# Minibinder design against a Moumouvirus ankyrin repeat-containing protein

Target, the ankyrin repeat-containing protein (possibly one domain of it): MINEYEFKKYLVDAIRIDNINSAIELIKKHKYYNVALDTSIKENYIMLVKYLIINKYCSIDDAIIISLENLQMEIFSYLKKFVTDLKPLLNVVILNNNADSIIQIMEKIQDPYNFFY

Starting design, a 78-residue minibinder: MSSREFSEEEVAKIIRTLLRILRRARREYRRVIAEIEEGDTEELREKAEELREMIEFVRELLREFLKDNGLEDLFEFV

Backbone model:
Amino acid sequence: MINEYEFKKYLVDAIRIDNINSAIELIKKHKYYNVALDTSIKENYIMLVKYLIINKYCSIDDAIIISLENLQMEIFSYLKKFVTDLKPLLNVVILNNNADSIIQIMEKIQDPYNFFY
Amino acid sequence: MSSREFSEEEVAKIIRTLLRILRRARREYRRVIAEIEEGDTEELREKAEELREMIEFVRELLREFLKDNGLEDLFEFV
Repeated sequence: MINEYEFKKYLVDAIRIDNINSAIELIKKHKYYNVALDTSIKENYIMLVKYLIINKYCSIDDAIIISLENLQMEIFSYLKKFVTDLKPLLNVVILNNNADSIIQIMEKIQDPYNFFY
Repeated sequence: MSSREFSEEEVAKIIRTLLRILRRARREYRRVIAEIEEGDTEELREKAEELREMIEFVRELLREFLKDNGLEDLFEFV
């Protein structure tokens, strides 16, 4: 049994030689679906993203936020078609982002010219 | 469903995250537009259109969030 780090390494190798069958077999064997989704989006490998979404292994909302954070335009454009409600995306944003103190952000909101620009 | 209450910390985190995405997408859009001016290709036009769609999506999400939290005064900065 391999850990998530080893799985990610092997998955990246399969993606970079464009071996979709090897990538899918790794996913089927080890079932690290969220690692596979994050890796596929960061590598801009839409075929594997589609596989994970179509087979319902991963949340569309998760995939949308990851694609936005990584500026994966083609993947986002594909995923946008499935969005019916924007509000669930806000929960994903909270769960995916753990940085920065509230004090620092509140100070920037009080000076919105600097915060928004 | 659409009326979930967010803490002050969660509000700040959502605003910060969506603004970061929006700034990055707008910067990339400006870069692509500059490239089009130097050599217009179908690939660059498609990239620009996809970025425009992404920018509008994130902008709409942020504006809806600001509205729901009584922060409409911040619309001019989005």

The site was a largely hydrophobic, helical surface. Binder helix 1 ran from target L68 and L71 past I94 and N97 to I105 and F115. Helix 2 covered target M73, F76, L86 and L90, and helix 3 reached target F116 and Y117.

All structures and changes in binding were computed, with nothing measured in the lab. Each trial applied one or more swaps to the current lead, initially the starting design, and was compared with it.

## Trial 1: R24P

Binder R24, in helix 1, hydrogen-bonded to the backbone of target E69 and lay against target L71. The swap was predicted to be damaging and was dropped. Proline only grazed L71 and could not supply the hydrogen bond, and its ring probably strained the helix.

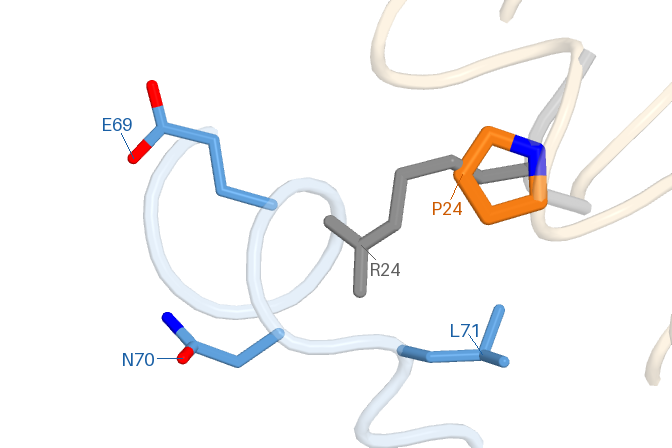
R24P near target E69, N70 and L71, with the old side chain in gray, the new one in orange and target residues in blue. In every panel, a dashed line is a polar contact in that particular model; the text goes by what most predictions agree on, which may be fewer bonds.

## Trial 2: K13N + M54W

In binder helix 1, K13 hydrogen-bonded to target N98 and the backbone of I94 and N97. In helix 2, M54 nestled among target L68, L71, M73 and F76. The predicted effect was strongly negative. No reliable complex emerged, so new contacts could not be read. Tryptophan may have been too bulky for the methionine's space, although the shorter asparagine could also have contributed.

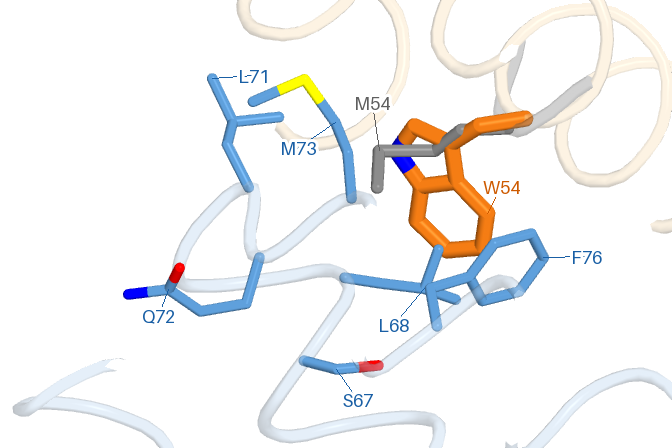
M54W overlaid on the earlier design's pose, near target L68, L71, M73 and F76.

## Trial 3: E9I + R24W

Binder E9, early in helix 1, touched target I102, while R24 bonded to the target E69 backbone. The variant was a far poorer predicted binder, and its placement on the target was uncertain. Tryptophan was unlikely to reproduce arginine's hydrogen bond, but the two swaps could not be judged separately.

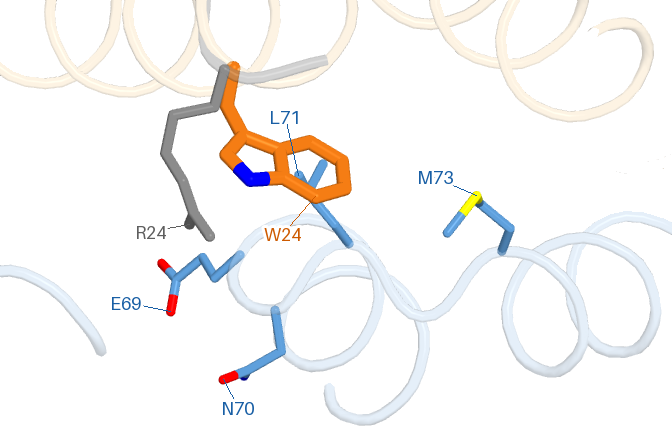
R24W overlaid on the earlier design's pose, beside target E69, L71 and M73.

## Trial 4: L19W

Binder L19, in helix 1, leaned on target F115 and F116. Tryptophan was predicted to be tolerated, without advancing the lead. It only brushed F115, which suggested that close packing here mattered little.

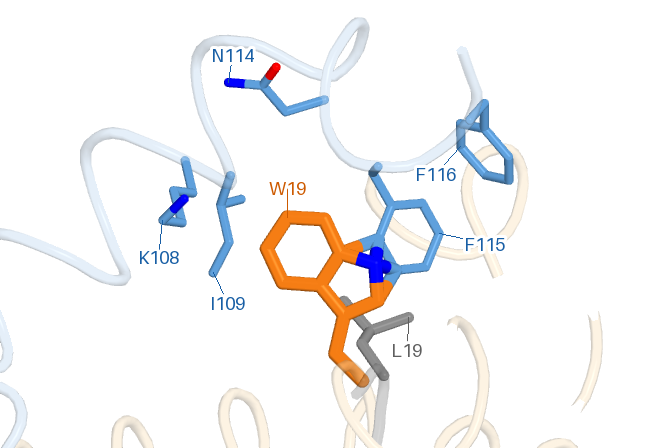
L19W near target I109, F115 and F116.

## Trial 5: E10A + I14L

Both binder residues sat in helix 1 against target I94, and I14 also met target L90. Together the swaps were predicted to be very damaging. Alanine made only faint contact with target I94 and A99, whereas leucine kept L90 and I94 and added V93. Binder R4, F6 and E9 also lost contacts, so the start of the chain may have fitted less well, though neither swap was isolated.

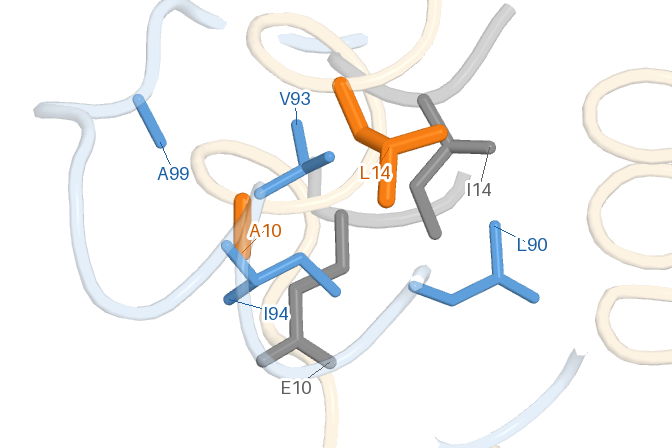
I14L and E10A with target L90, V93, I94 and A99.

## Trial 6: S2W + I14L

Binder S2, in the opening loop, skimmed target K87, and I14 rested on target L90 and I94. The predicted effect was large and negative. Tryptophan settled against K87 and leucine kept both neighbors, while binder K13 lost its packing with target I94. These contacts explained little. Two poor results sharing I14L hinted that isoleucine's branching mattered, but leucine was never tried alone.

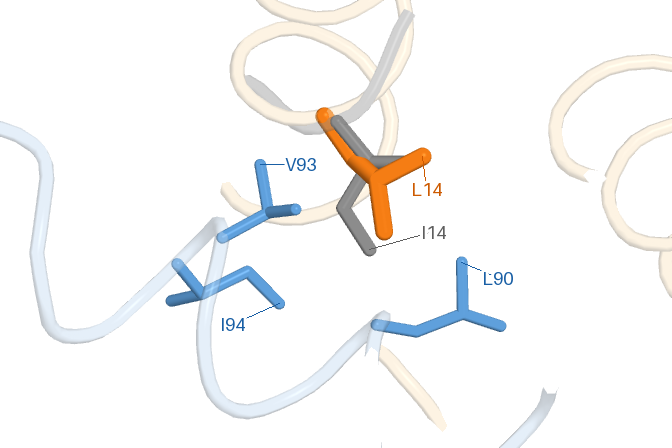
I14L beside target L90, V93 and I94.

## Trial 7: M54E + E76D

Binder M54 filled the space between target L68, L71, M73 and F76, while binder E76, in helix 3, lay just within reach of target Y117. This pair gave a much poorer predicted binder with no dependable docking arrangement. Burying a charge among nonpolar side chains is costly, making M54E the likelier cause than the conservative swap at the edge.

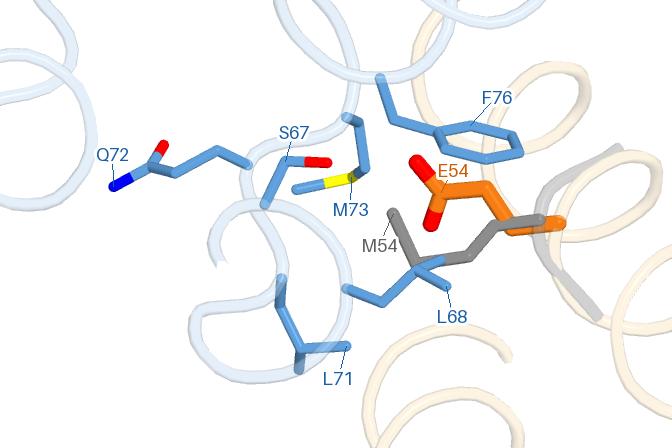
M54E overlaid on the earlier design's pose, among target L68, L71, M73 and F76.

## Trial 8: F77Y

Binder F77, in helix 3, contacted target P112, F116 and Y117. The predicted effect was neutral, and the lead stayed unchanged. Tyrosine held on to P112 and F116 but not Y117. Keeping the aromatic ring apparently sufficed, with no benefit from the hydroxyl.

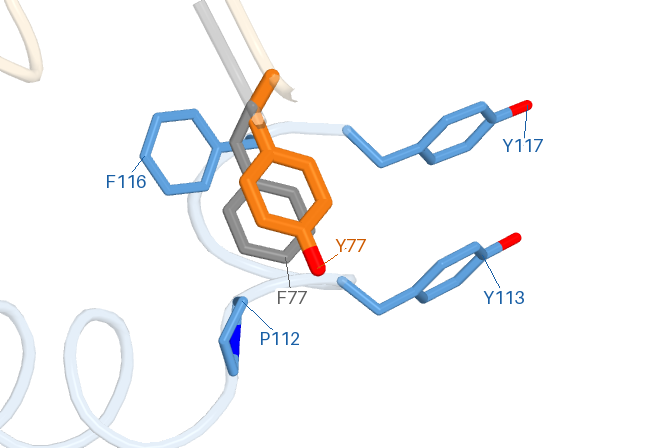
F77Y with target P112, F116 and Y117.

## Trial 9: E8P + E9Q

Near the start of binder helix 1, E8 touched target I102 lightly and E9 more firmly. The combination was predicted to be damaging. Proline met target M106 and glutamine retained I102, so lost packing was not an evident cause. Proline may have altered the first helical turn, or removing two negative charges may have been unfavorable.

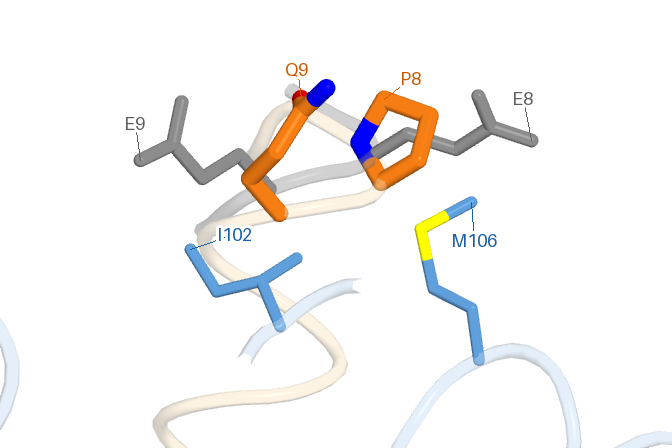
E8P and E9Q near target I102 and M106.

## Trial 10: V58W

Binder V58, in helix 2, sat against target L68. On its own, this swap had a strongly negative predicted effect. The complex could not be modelled with confidence. The likely reason was crowding, since a large, rigid ring had replaced a small side chain in the heart of the interface.

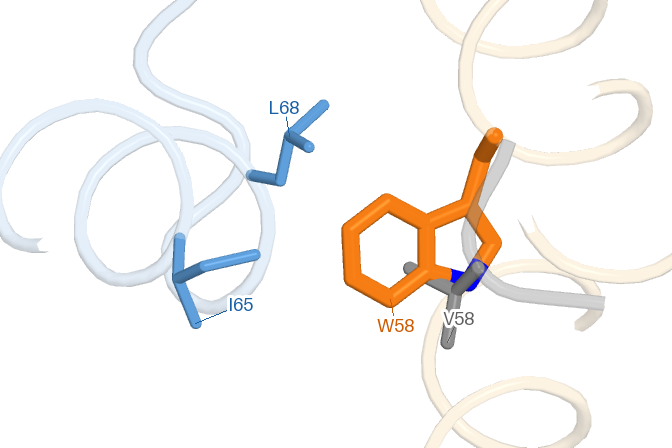
V58W overlaid on the earlier design's pose, next to target I65 and L68.

## Trial 11: R4P

Binder R4, in the opening loop, hydrogen-bonded to target N91. Proline was predicted to be tolerated, though it offered no gain and was not kept. It had no consistent target partner, and binder R16 lost its packing with target D100. The bond to N91 seemed dispensable, and a loop generally accommodates proline more easily than a helix does.

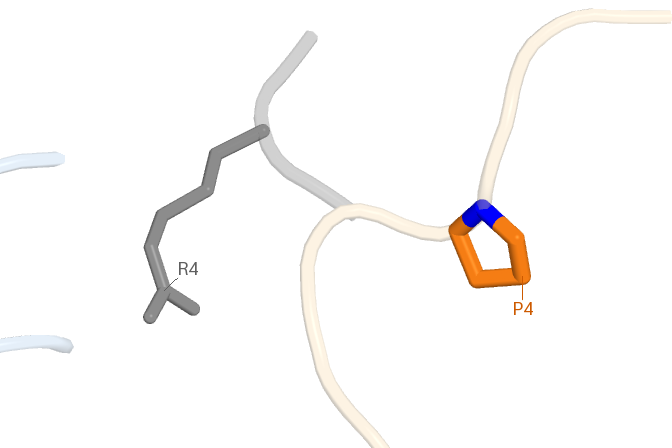
R4P with the old binder overlaid on the new pose and no target residue close enough to draw.

## Trial 12: R24Y + L51I

Binder R24 engaged the target E69 backbone and L71, and binder L51, in helix 2, touched target M73. The result was a far poorer predicted binder. Tyrosine kept L71 and isoleucine kept M73, but the E69 hydrogen bond disappeared, as did some contacts of binder K13, F57 and L74. Every variant lacking R24 had fared badly, suggesting that its bond mattered, although L51I may have shared the blame.

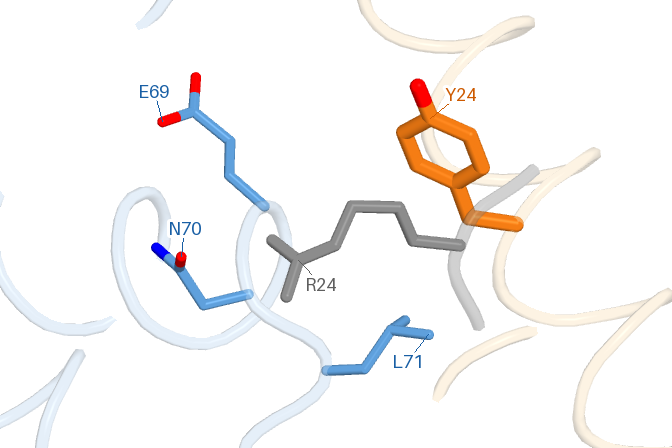
R24Y beside target E69, N70 and L71.

## Trial 13: F6G + E60L

Binder F6, in the opening loop, lay across target L90 and I94, and binder E60, in helix 2, grazed target L86. The pair was predicted to be tolerated and did not displace the lead. Glycine made no lasting contact, and leucine still only grazed L86. Binder T17 gained a hydrogen bond to target N97, while K13 lost its hold on target I94. The F6 ring appeared expendable, unless E60L masked its loss.

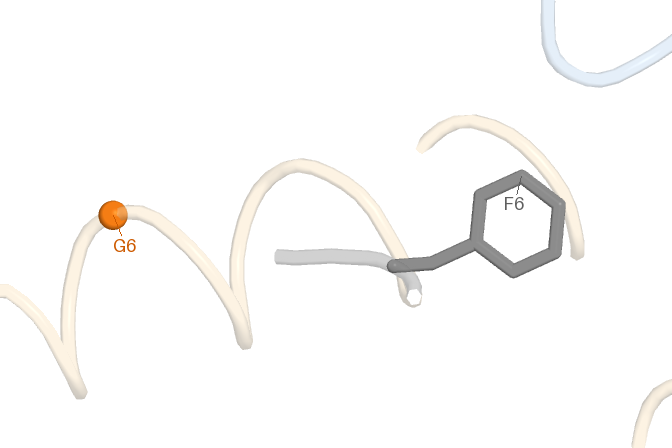
F6G with the old binder overlaid on the new pose and no target residue near enough to show.

## Trial 14: E10Q + L61Y

Binder E10 touched target I94, and binder L61, in helix 2, was tucked among target L86, L89 and L90. These swaps were predicted to be severely damaging, leaving no trustworthy bound structure. Tyrosine's bulk and hydroxyl plausibly clashed with the leucine cluster. However, both variants that replaced E10 did badly, so its loss could not be excluded.

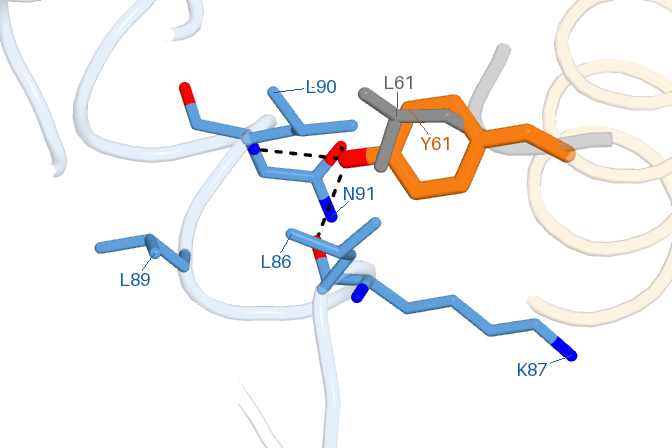
L61Y overlaid on the earlier design's pose, near target L86, L89 and L90.

## Trial 15: R4N

This swap revisited binder R4, the loop residue bonded to target N91. The predicted effect was negligible, so the lead stood. The shorter asparagine found no stable partner on the target. As with proline, losing this peripheral hydrogen bond seemed to cost little.

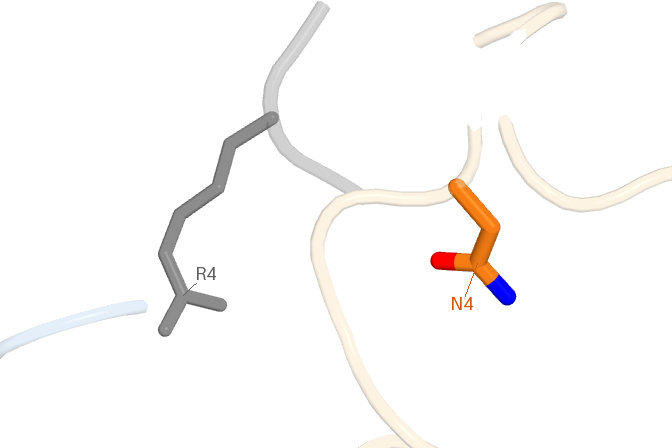
R4N with the old binder overlaid on the new pose and no target residue within drawing range.

## Trial 16: A25V + E42G

Binder A25, in helix 1, just reached target L71, while binder E42, in helix 2, had no regular target contact. The variant was a poorer predicted binder. Valine pressed more closely on L71 and glycine remained off the interface, so those contacts did not explain the decline. Both new residues favor helices less than the old ones, which may have weakened the fold.

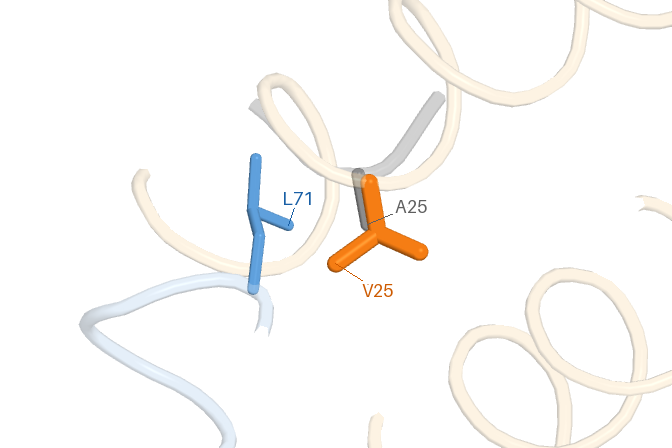
A25V next to target L71.

## Trial 17: K47Q + E50I

Binder K47 and E50, a turn apart in helix 2, both rested on target M73. The pair was predicted to be advantageous and was carried forward as the current lead. Both new residues kept M73, and isoleucine also reached target S77. Elsewhere, binder I15 and R16 gained target F116 and F115, respectively. Uncharged side chains probably suited the nonpolar methionine better, although neither swap could be credited alone.

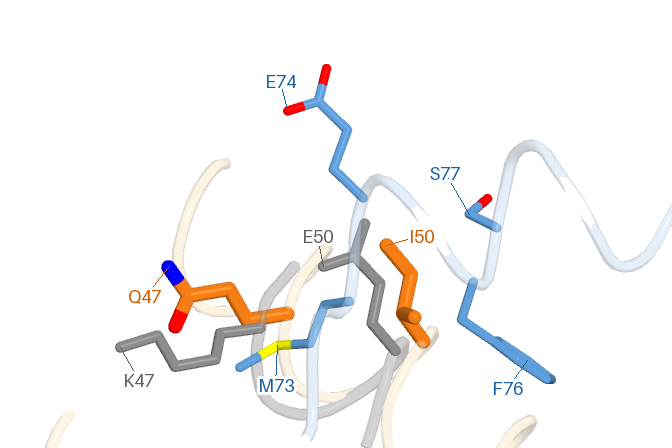
E50I and K47Q near target M73, F76 and S77.

## Trial 18: K13L

In the model of the current lead, binder K13 in helix 1 lay against target A99, without the hydrogen bonds seen at the start. The predicted effect of leucine was positive, and the swap was kept. It packed against target I94, N97, I102 and I105, while binder T17 lost a hydrogen bond to N97. A nonpolar side chain probably suited this isoleucine-rich patch better than charged lysine or the polar asparagine tried with M54W.

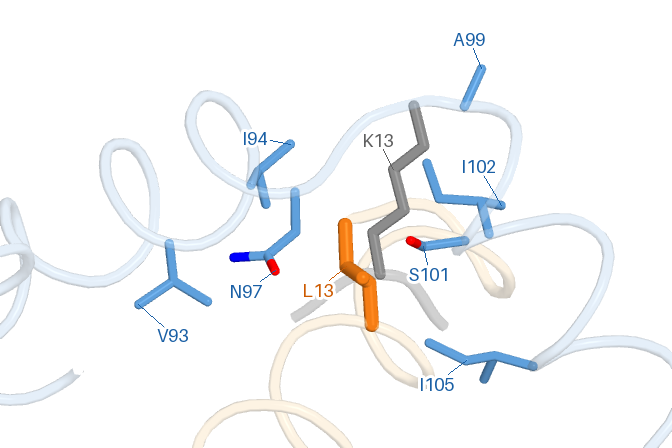
K13L among target I94, N97, I102 and I105.

## The final design and what the target wants

The best design carried K13L + K47Q + E50I and was a far better predicted binder than the start, with a confidently modelled interface.

Final design: MSSREFSEEEVALIIRTLLRILRRARREYRRVIAEIEEGDTEELREQAEILREMIEFVRELLREFLKDNGLEDLFEFV

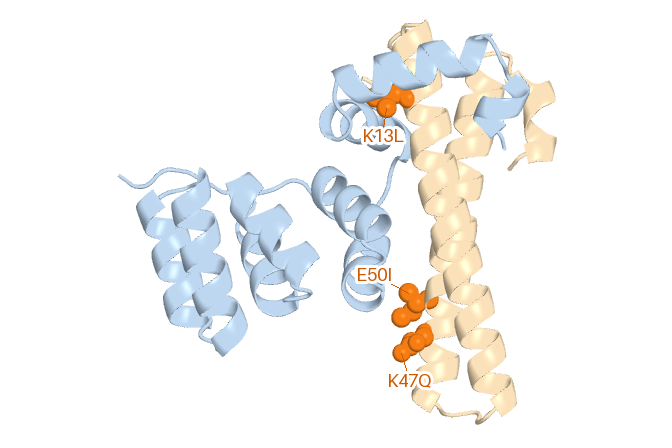
The whole final complex, with the target in pale blue, the binder in pale orange and side chains that differ from the start as orange spheres.

The predictions favored a closely fitted hydrophobic center. Binder M54, F57, V58 and L61 covered the target surface around L68, F76, L86 and L90. Flexible methionine suited position 54, small valine 58 and leucine 61, while F57 was never varied. Gains came from extending that nonpolar coverage, with leucine at binder 13 facing target I94, I102 and I105, and glutamine at 47 plus isoleucine at 50 over target M73.

The predictions also favored keeping binder R24 for the target E69 backbone and, less certainly, binder E10 and I14 beside target I94. Salt bridges from binder E53 and D68 to target K80 and K87 bordered the final interface but were not tested directly. Binder positions 4, 19 and 77 accepted the swaps tried, as did 6 and 60 together.

The clearest thing to avoid was extra bulk at binder 58. Paired swaps also argued against large aromatics at 54 or 61 and a buried charge at 54. Variants that put proline or glycine into the binder's helices were poorer predicted binders as well.